# A helical minibinder against a peptide/nickel transporter ATP-binding protein

The target is the ATP-binding protein of a peptide/nickel transport system from Acidobacteriaceae.

Target sequence: MPHPLLEVDNLTIAFPHQTAVDGISFQINPGETLGLVGESGSGKSATSLAILRLLPPTANITGSIIFDGQPLLTLPEPAMRRHRGRSIAMIFQEPMTALNPVMPVGAQIAEALIAHNDGIHHPELSRRAIREKVLAAMHEVALPEPERRLHDYPHQFSGGQRQRILIAMAIINRPRLLIADEPTTALDVTVQAQILALLNDLRRTRGLSMLFISHDLAVVSQVADRVAVMQHGHIVEQAPTHQLFHSPQHPYTRKLLASAPTMQTDRTQPLATLA

Starting binder, 69 residues: NLERARRELERALKKWQKKAGKVWDRFLDEDEDPGEFYDRLREFARESNPELRKAYRRYYRELRKALRQ

Co-folded model of the target and the binder:
């Protein structure tokens, strides 16, 4: 019997004057992509930050989060740091603020690699090996001319290329789980399709598990095996993607589907599977 | 005002980009230990963050003033 890679049980996230997430439960199996969908303020991003323990100390978190058999919420901070950016990686919505504008992109990708091997000197992480891994990560995310462009700064790349750099930084340590928080929302439609295709390729070639967070059901349908719909801090419906789209049960889910008519009309067309 | 704050931010960005480029080029071109490279990146961040944060904060303050007019 397969064991879940991620188990979230009765998770509640409360700030001093509001409860952002109220008793949600879900799991992600190895190689599975779960879509977490809802409007702004539904608790989606708070959930992603809680998994990595990146919420401010004013947040009170209860319930359990078990990753690969380890209870994340009770880990000492040094142990939790070994998961961040290594076994569990995250990419954010705003790529222009996530990259250091004064640092060459090759150096930032190298930093992501070295940071999780710091403190132990390893001969296999020589200058040449690091350069090769950085170039390989840039190639895997389809950045053109990686040997030249590893010297370039973030402003010399398009928004879509900056997103590919962030994905390269996230995957270079070969995580088991990728949390993608609104990774395409700031991108135009054509670039969005390219990034979704890249994420699907990485999932297929690496066996990557993913938590994909979006407010857009049409986007989620292109990458997720199952969908959980969030409203006001609760999961109101959770089902396999096809079932959710063809037999929505909750009125909120039905409303979200009705506001995405292109999705419903294009699901059976061959062009909807291009990308 | 806003234009002066923008030029100060641009000047700070160019200054620190040049310094970071030298750190990266040294790592790529010389027999440098990766641990020493990582330590230099951390030192670079420690030195650059206060100046960049100050320049960004000043720029956004002036931008907000300009948008009220």
């Amino acid at each position: 019997m397969p064991h879940p890679l991620l188990e979230v049980d009765n998770l509640t996230i409360a700030f001093p004057h509001q409860t952002a997430v109220d008793g949600i439960s879900f799991q992600i199996n190895p190689g599975e992509t779960l879509g977490l969908v809802g409007e702004s303020g539904s608790g989606k991003s708070a959930t992603s930050l809680a998994i990595l323990r990146l919420l401010p100390p004013t947040a009170n978190i209860t319930g359990s989060i078990i990753f690969d058999g380890q209870p994340l919420l009770t880990l000492p901070e040094p142990a939790m740091r070994r998961h961040r950016g290594r076994s569990i990686a995250m990419i954010f919505q705003e790529p222009m603020t996530a990259l250091n504008p004064v640092m060459p992109v090759g150096a930032q990708i190298a930093e992501a690699l070295i940071a999780h091997n710091d403190g132990i000197h390893h001969p296999e992480l020589s200058r040449r090996a690091i350069r090769e891994k950085v170039l390989a990560a840039m190639h895997e995310v389809a950045l053109p001319e990686p040997e030249r462009r590893l010297h370039d700064y973030p402003h010399q790349f398009s928004g879509g290329q900056r997103q590919r750099i962030l994905i390269a930084m996230a995957i270079i340590n070969r995580p088991r789980l990728l949390i993608a928080d609104e990774p395409t929302t700031a991108l135009d439609v054509t670039v969005q399709a390219q990034i979704l295709a890249l994420l699907n390729d990485l999932r297929r070639t690496r066996g990557l598990s993913m938590l994909f967070i979006s407010h857009d059901l049409a986007v989620v349908s292109q990458v997720a095996d199952r969908v959980a719909v969030m409203q006001h801090g609760h999961i109101v419906e959770q089902a396999p993607t096809h079932q959710l789209f063809h037999s929505p049960q909750h009125p909120y889910t039905r409303k979200l589907l009705a506001s995405a008519p292109t999705m419903q009309t294009d699901r059976t067309q061959p062009l909807a599977t291009l990308a | 005002n806003l234009e002066r704050a923008r030029r100060e931010l641009e000047r700070a960005l160019k200054k620190w980009q040049k310094k970071a480029g030298k750190v990266w080029d040294r790592f790529l071109d010389e027999d440098e230990d990766p641990g020493e490279f990582y330590d230099r990146l951390r030192e670079f961040a420690r030195e650059s963050n206060p100046e960049l944060r100050k320049a960004y904060r000043r720029y956004y303050r002036e931008l907000r003033k300009a948008l009220r007019q």

The site combines helices and loops. A target loop running through Pro101, Val102, Met103 and Pro104 leads into a helix bearing Ala107, Ala110, Glu111 and Ile114. Arg127 and Ile130 lie on another helix, with Leu150, His151 and Tyr153 completing the surface. The binder meets this site with two helices and their connecting loop.

All structures and outcomes here are computed predictions, with no affinity measurements behind them. Each mutant is made from, and compared with, the best design so far, called the incumbent.

## The first helix and its surroundings

The first mutant combines Q17R, W24D and E30I, and predicted affinity is about unchanged. In the starting binder, Gln17 hydrogen bonds to the backbone of target Pro101, Trp24 lies against the target's Pro104, Ala107 and Leu150, among others, and the backbone of loop residue Glu30 bonds to target Arg127. The mutant docks differently: Arg17 and Asp24 have no stable partners, while Ile30 rests on target Phe15 and Pro56. The tie therefore says little about what the original site tolerates, and the starting design remains the incumbent.

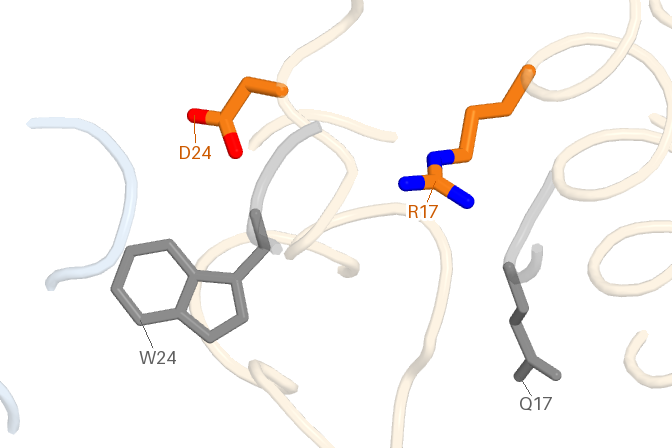
W24D and Q17R, with the old binder laid onto the new pose and no target residue near enough to draw; close-ups show old side chains in gray, new ones in orange and target residues in blue. The close-ups each come from a single predicted structure, whose polar contacts are dashed; the discussion ignores those that don't recur across predictions.

With K19V and A20G, both in the first helix, predicted affinity increases. Position 19 makes no lasting target contact as lysine or valine. Ala20 only grazes the target's Val102, Met103 and Pro104, and Gly20 does likewise while also brushing Tyr153. The backbone of binder Gly21 gains a hydrogen bond to that tyrosine. Removing a methyl group may let the helix settle closer, although neither edit is tested alone. Both are carried forward.

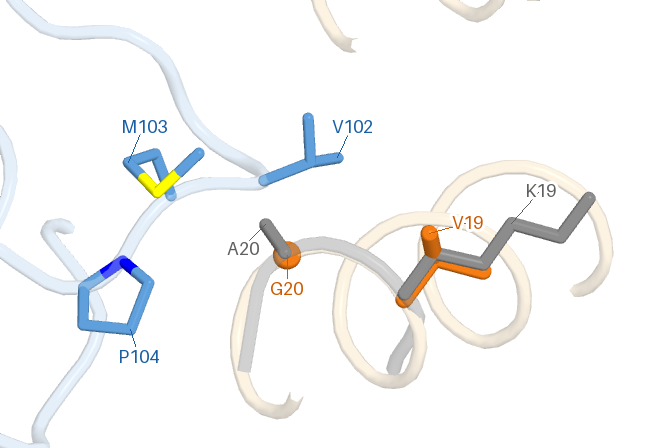
A20G and K19V, shown with target Val102, Met103 and Pro104.

## The second helix and the Glu111 surface

A45K, in the second helix, is predicted to be beneficial. Ala45 has no steady contact with the target, whereas Lys45 lies against target Met103 and forms a salt bridge with Glu111. Lysine seems well matched to this spot, since its hydrocarbon stem can cover the methionine while its charged tip reaches the carboxylate. The edit joins the incumbent.

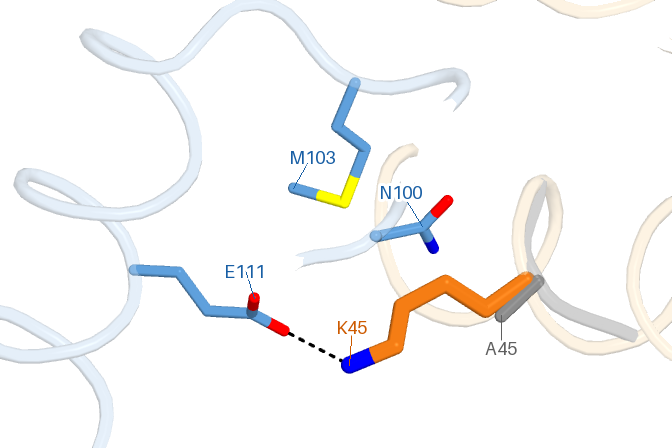
A45K, shown with target Asn100, Met103 and Glu111.

Predicted affinity decreases when E30M, P34I and L41I are made together. Met30 makes a backbone hydrogen bond to target Arg127, which Glu30 only skims in the incumbent. At the start of the second helix, Ile34 extends the proline's contact with target Ile130 to Ile114, Leu125 and Ser126, and Ile41 keeps the leucine's partners, target Met103 and Glu111. However, binder Phe37 loses target Ala107, and binder Tyr38 loses Glu111. The β-branched replacements may shift the helix enough to unseat its aromatic residues, but no single edit can be blamed. None is kept.

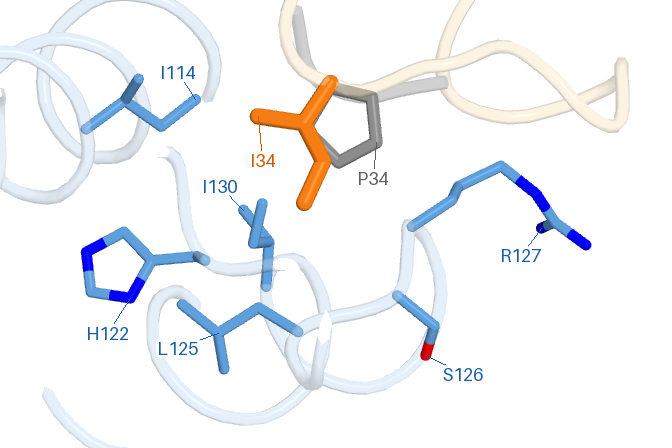
P34I, shown with target Ile114, His122, Leu125, Ser126, Arg127 and Ile130.

## Nonpolar contacts along both helices

The single edit W24L is predicted to be deleterious. Binder Trp24 spans the target's Pro104, Gly106, Ala107, Ala110 and Leu150, and hydrogen bonds to the Leu150 backbone. Leucine retains part of this packing and touches target His151, but gives up Gly106, Ala110 and the hydrogen bond; binder Leu28 also parts from Leu150. A surface lined with such small residues appears to need the broad indole ring, whose NH supplies a donor that leucine lacks. Trp24 stays.

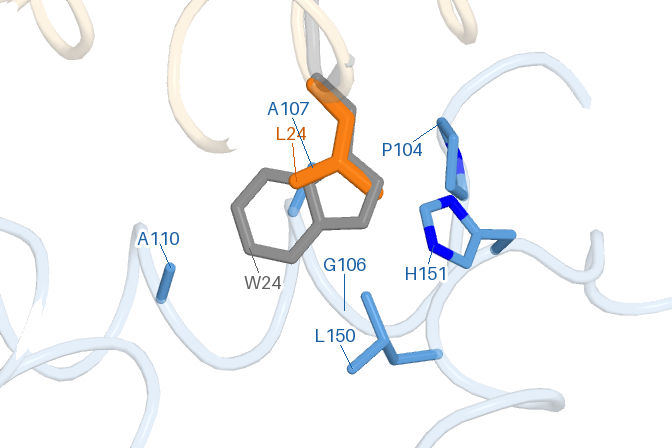
W24L, shown with target Pro104, Gly106, Ala107, Ala110, Leu150 and His151.

F27L, one turn further along the first helix, lowers predicted affinity. Phe27 rests against target Arg127 and Ile130, which leucine scarcely reaches. Binder Asp25 also loses its hydrogen bond to target His151, and binder Lys45 its packing against Met103. A flat ring probably covers the arginine and isoleucine better than a shorter aliphatic group can, so the phenylalanine is retained.

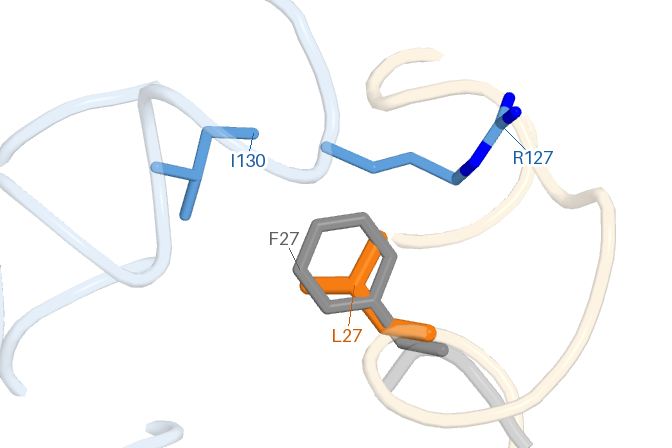
F27L, shown with target Arg127 and Ile130.

For the pair P34M and L52S, predicted affinity decreases sharply. In the incumbent, Pro34 contacts target Ile130, and Leu52, further along the second helix, contacts target Val102. The mutant yields no reliable docked structure, so its contacts cannot be read. Replacing a rigid helix start while making a nonpolar contact polar could loosen both ends of the binding face, but this is conjecture. The incumbent stands.

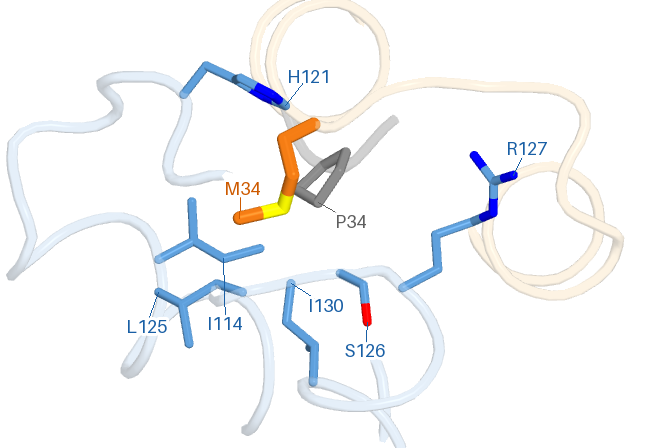
P34M, shown with target Ile114, His121, Leu125, Ser126, Arg127 and Ile130.

F27I is predicted to be strongly deleterious. Ile27 keeps no steady hold on the phenylalanine's partners, target Arg127 and Ile130, or on any other target residue. Binder Trp24 slips from target Gly106 and Ala110 toward Met103, and binder Gly21 loses its bond to Tyr153. New contacts, including a salt bridge from binder Asp29 to target Arg131, do not compensate. Together with the leucine mutant, this suggests that hydrophobicity alone is insufficient at position 27, and isoleucine's β-branch may suit the helix especially poorly. The edit is discarded.

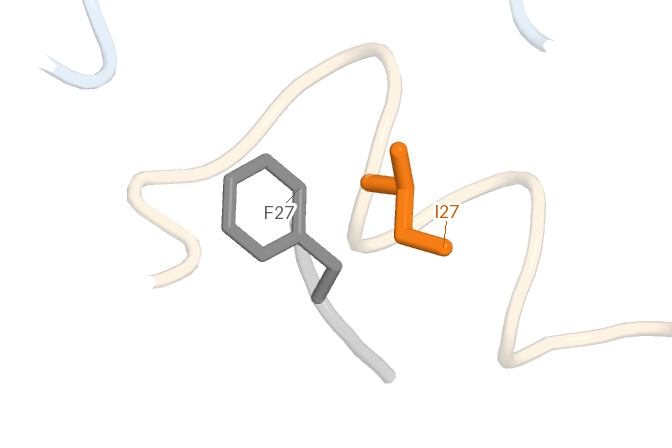
F27I, with the old binder laid onto the new pose and no target residue close enough to draw.

Combining P34Y with F37Y produces a large decrease in predicted affinity. Tyr34 adds target Ile114 to the proline's contact with Ile130. Yet where Phe37 sits against the target's Ala107, Ala110 and Ile114, Tyr37 only brushes Met103 and Ala107, and binder Tyr38 loses its packing on target Glu111, Ile114 and Ala115. Either the bulk at position 34 or the hydroxyl at position 37 could be prying the helices apart. Neither edit is adopted.

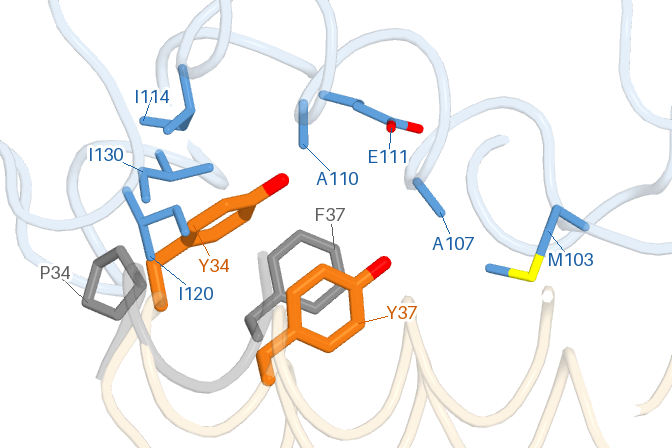
P34Y and F37Y, shown with target Met103, Ala107, Ala110, Glu111, Ile114, Ile120 and Ile130.

## The Val102 loop and neighboring polar residues

The mutant carrying Q17R, D33E and R42Q shows an increase in predicted affinity. Arg17 preserves the glutamine's hydrogen bonds to target Pro101, Tyr153 and His155 and its packing against Val102 and Tyr153, while adding packing against His155. Loop position 33 has no stable target partner before or after. In the second helix, Gln42 hydrogen bonds to target Glu111, where Arg42 made no steady contact. Either new interaction could contribute, and the three edits pass into the incumbent together.

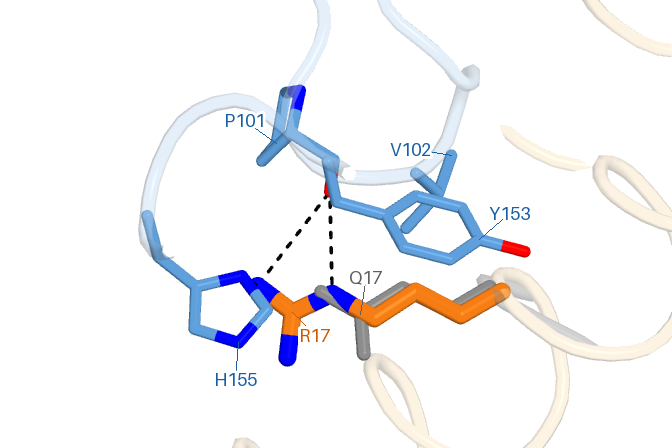
Q17R, shown with target Pro101, Val102, Tyr153 and His155.

F44L is predicted to be neutral. Phe44, in the second helix, touches target Val102 and Met103, while leucine keeps only Val102. Elsewhere, binder Phe37 gains target Ala110 and binder Asp25 loses its bond to His151. A smaller nonpolar side chain seems adequate here, but without a gain the incumbent keeps Phe44.

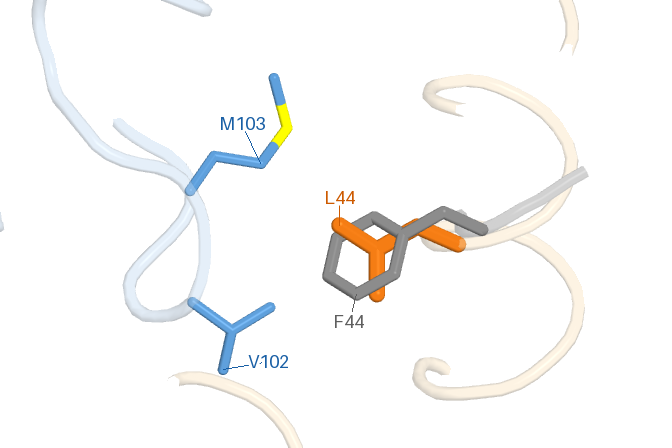
F44L, shown with target Val102 and Met103.

Predicted affinity falls steeply with D25Y and L41R. The incumbent's Asp25 hydrogen bonds to target His151, and its Leu41 nestles against target Met103 and Glu111. No dependable pose emerges for the mutant. Arginine might seem a natural partner for Glu111, but at position 41 it could bury charge among nonpolar groups, and tyrosine could crowd the first helix's contact surface. These possibilities cannot be separated, and both edits are dropped.

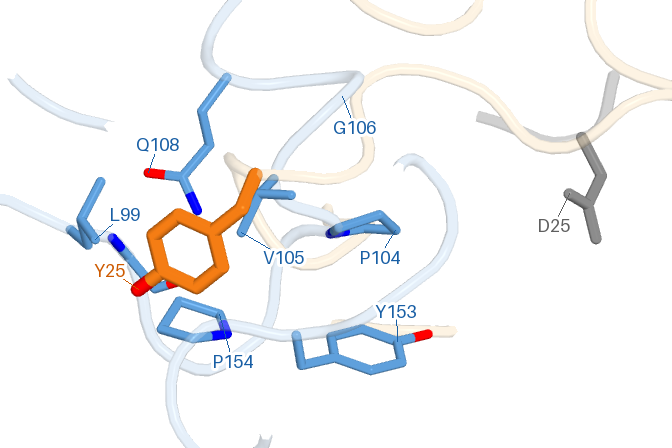
D25Y, with the mutant laid onto the earlier design's pose, shown with target Leu99, Asn100, Pro104, Val105, Gly106, Gln108, Tyr153 and Pro154.

R17Q together with D31G leaves predicted affinity essentially level. Gln17 maintains the contacts with target Pro101, Val102 and Tyr153 but loses His155, while loop position 31 only grazes target Arg127 as either residue. The bonds from binder Asp25 to target His151 and from binder Glu30 to Arg127 also disappear. These polar contacts thus look dispensable, and arginine at position 17 may not account for the earlier gain, although D31G could mask a cost. The incumbent is unchanged.

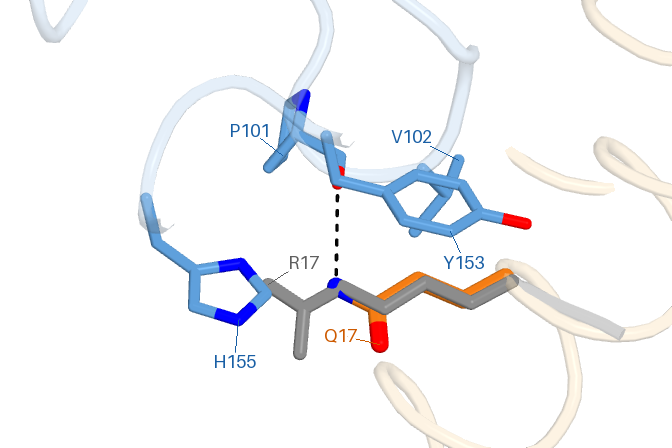
R17Q, shown with target Pro101, Val102, Tyr153 and His155.

L52D causes a large drop in predicted affinity. Binder Leu52 packs against target Val102, which aspartate hardly touches. A short, charged side chain probably both uncovers the valine and is costly to desolvate beside it. This reading also fits the earlier mutant containing L52S, and the leucine is kept.

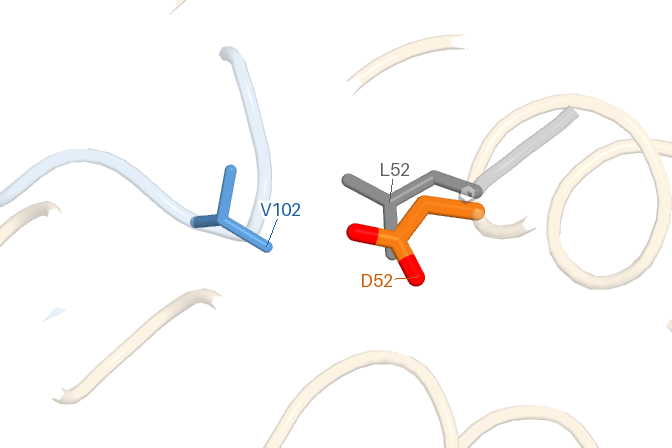
L52D, shown with target Val102.

## What the target wants from a binder

The best design carries Q17R, K19V, A20G, D33E, R42Q and A45K. Its interface is modelled with confidence, and its predicted affinity is far above that of the starting binder.

Final binder: NLERARRELERALKKWRKVGGKVWDRFLDEDEEPGEFYDRLQEFKRESNPELRKAYRRYYRELRKALRQ

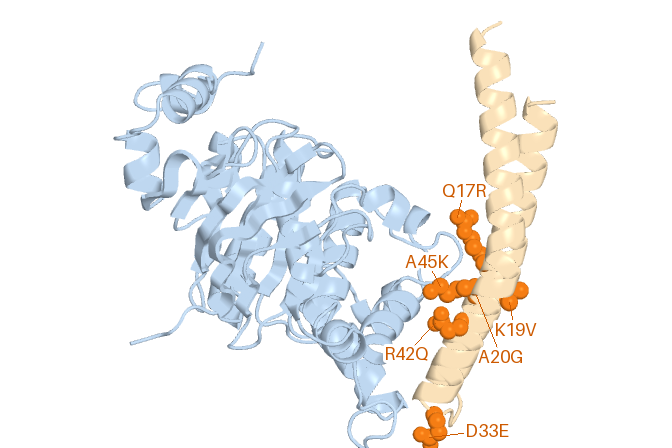
The whole final complex, with the target in pale blue, the binder in pale orange and side chains that differ from the start as orange spheres.

The predictions favor an interface carried by nonpolar side chains of the right shape. At this site, single edits support tryptophan at binder position 24 over the target's Pro104 to Ala110 surface, phenylalanine at 27 against Arg127 and Ile130, and leucine at 52 against Val102. They also support lysine at 45, which engages both target Met103 and Glu111.

Evidence from combined edits is less specific, but favors keeping the binder's Pro34, Phe37 and Leu41 and leaving Tyr38 seated on the target helix. Glycine at 20 and glutamine at 42 each belong to a set predicted to be beneficial. Position 17 accepts glutamine or arginine, and position 44 phenylalanine or leucine.

The predictions argue against trading the rings at 24 and 27 for smaller aliphatic groups, placing an acidic or small polar residue at 52, and adding contacts at 34 at the expense of the aromatic packing beside it.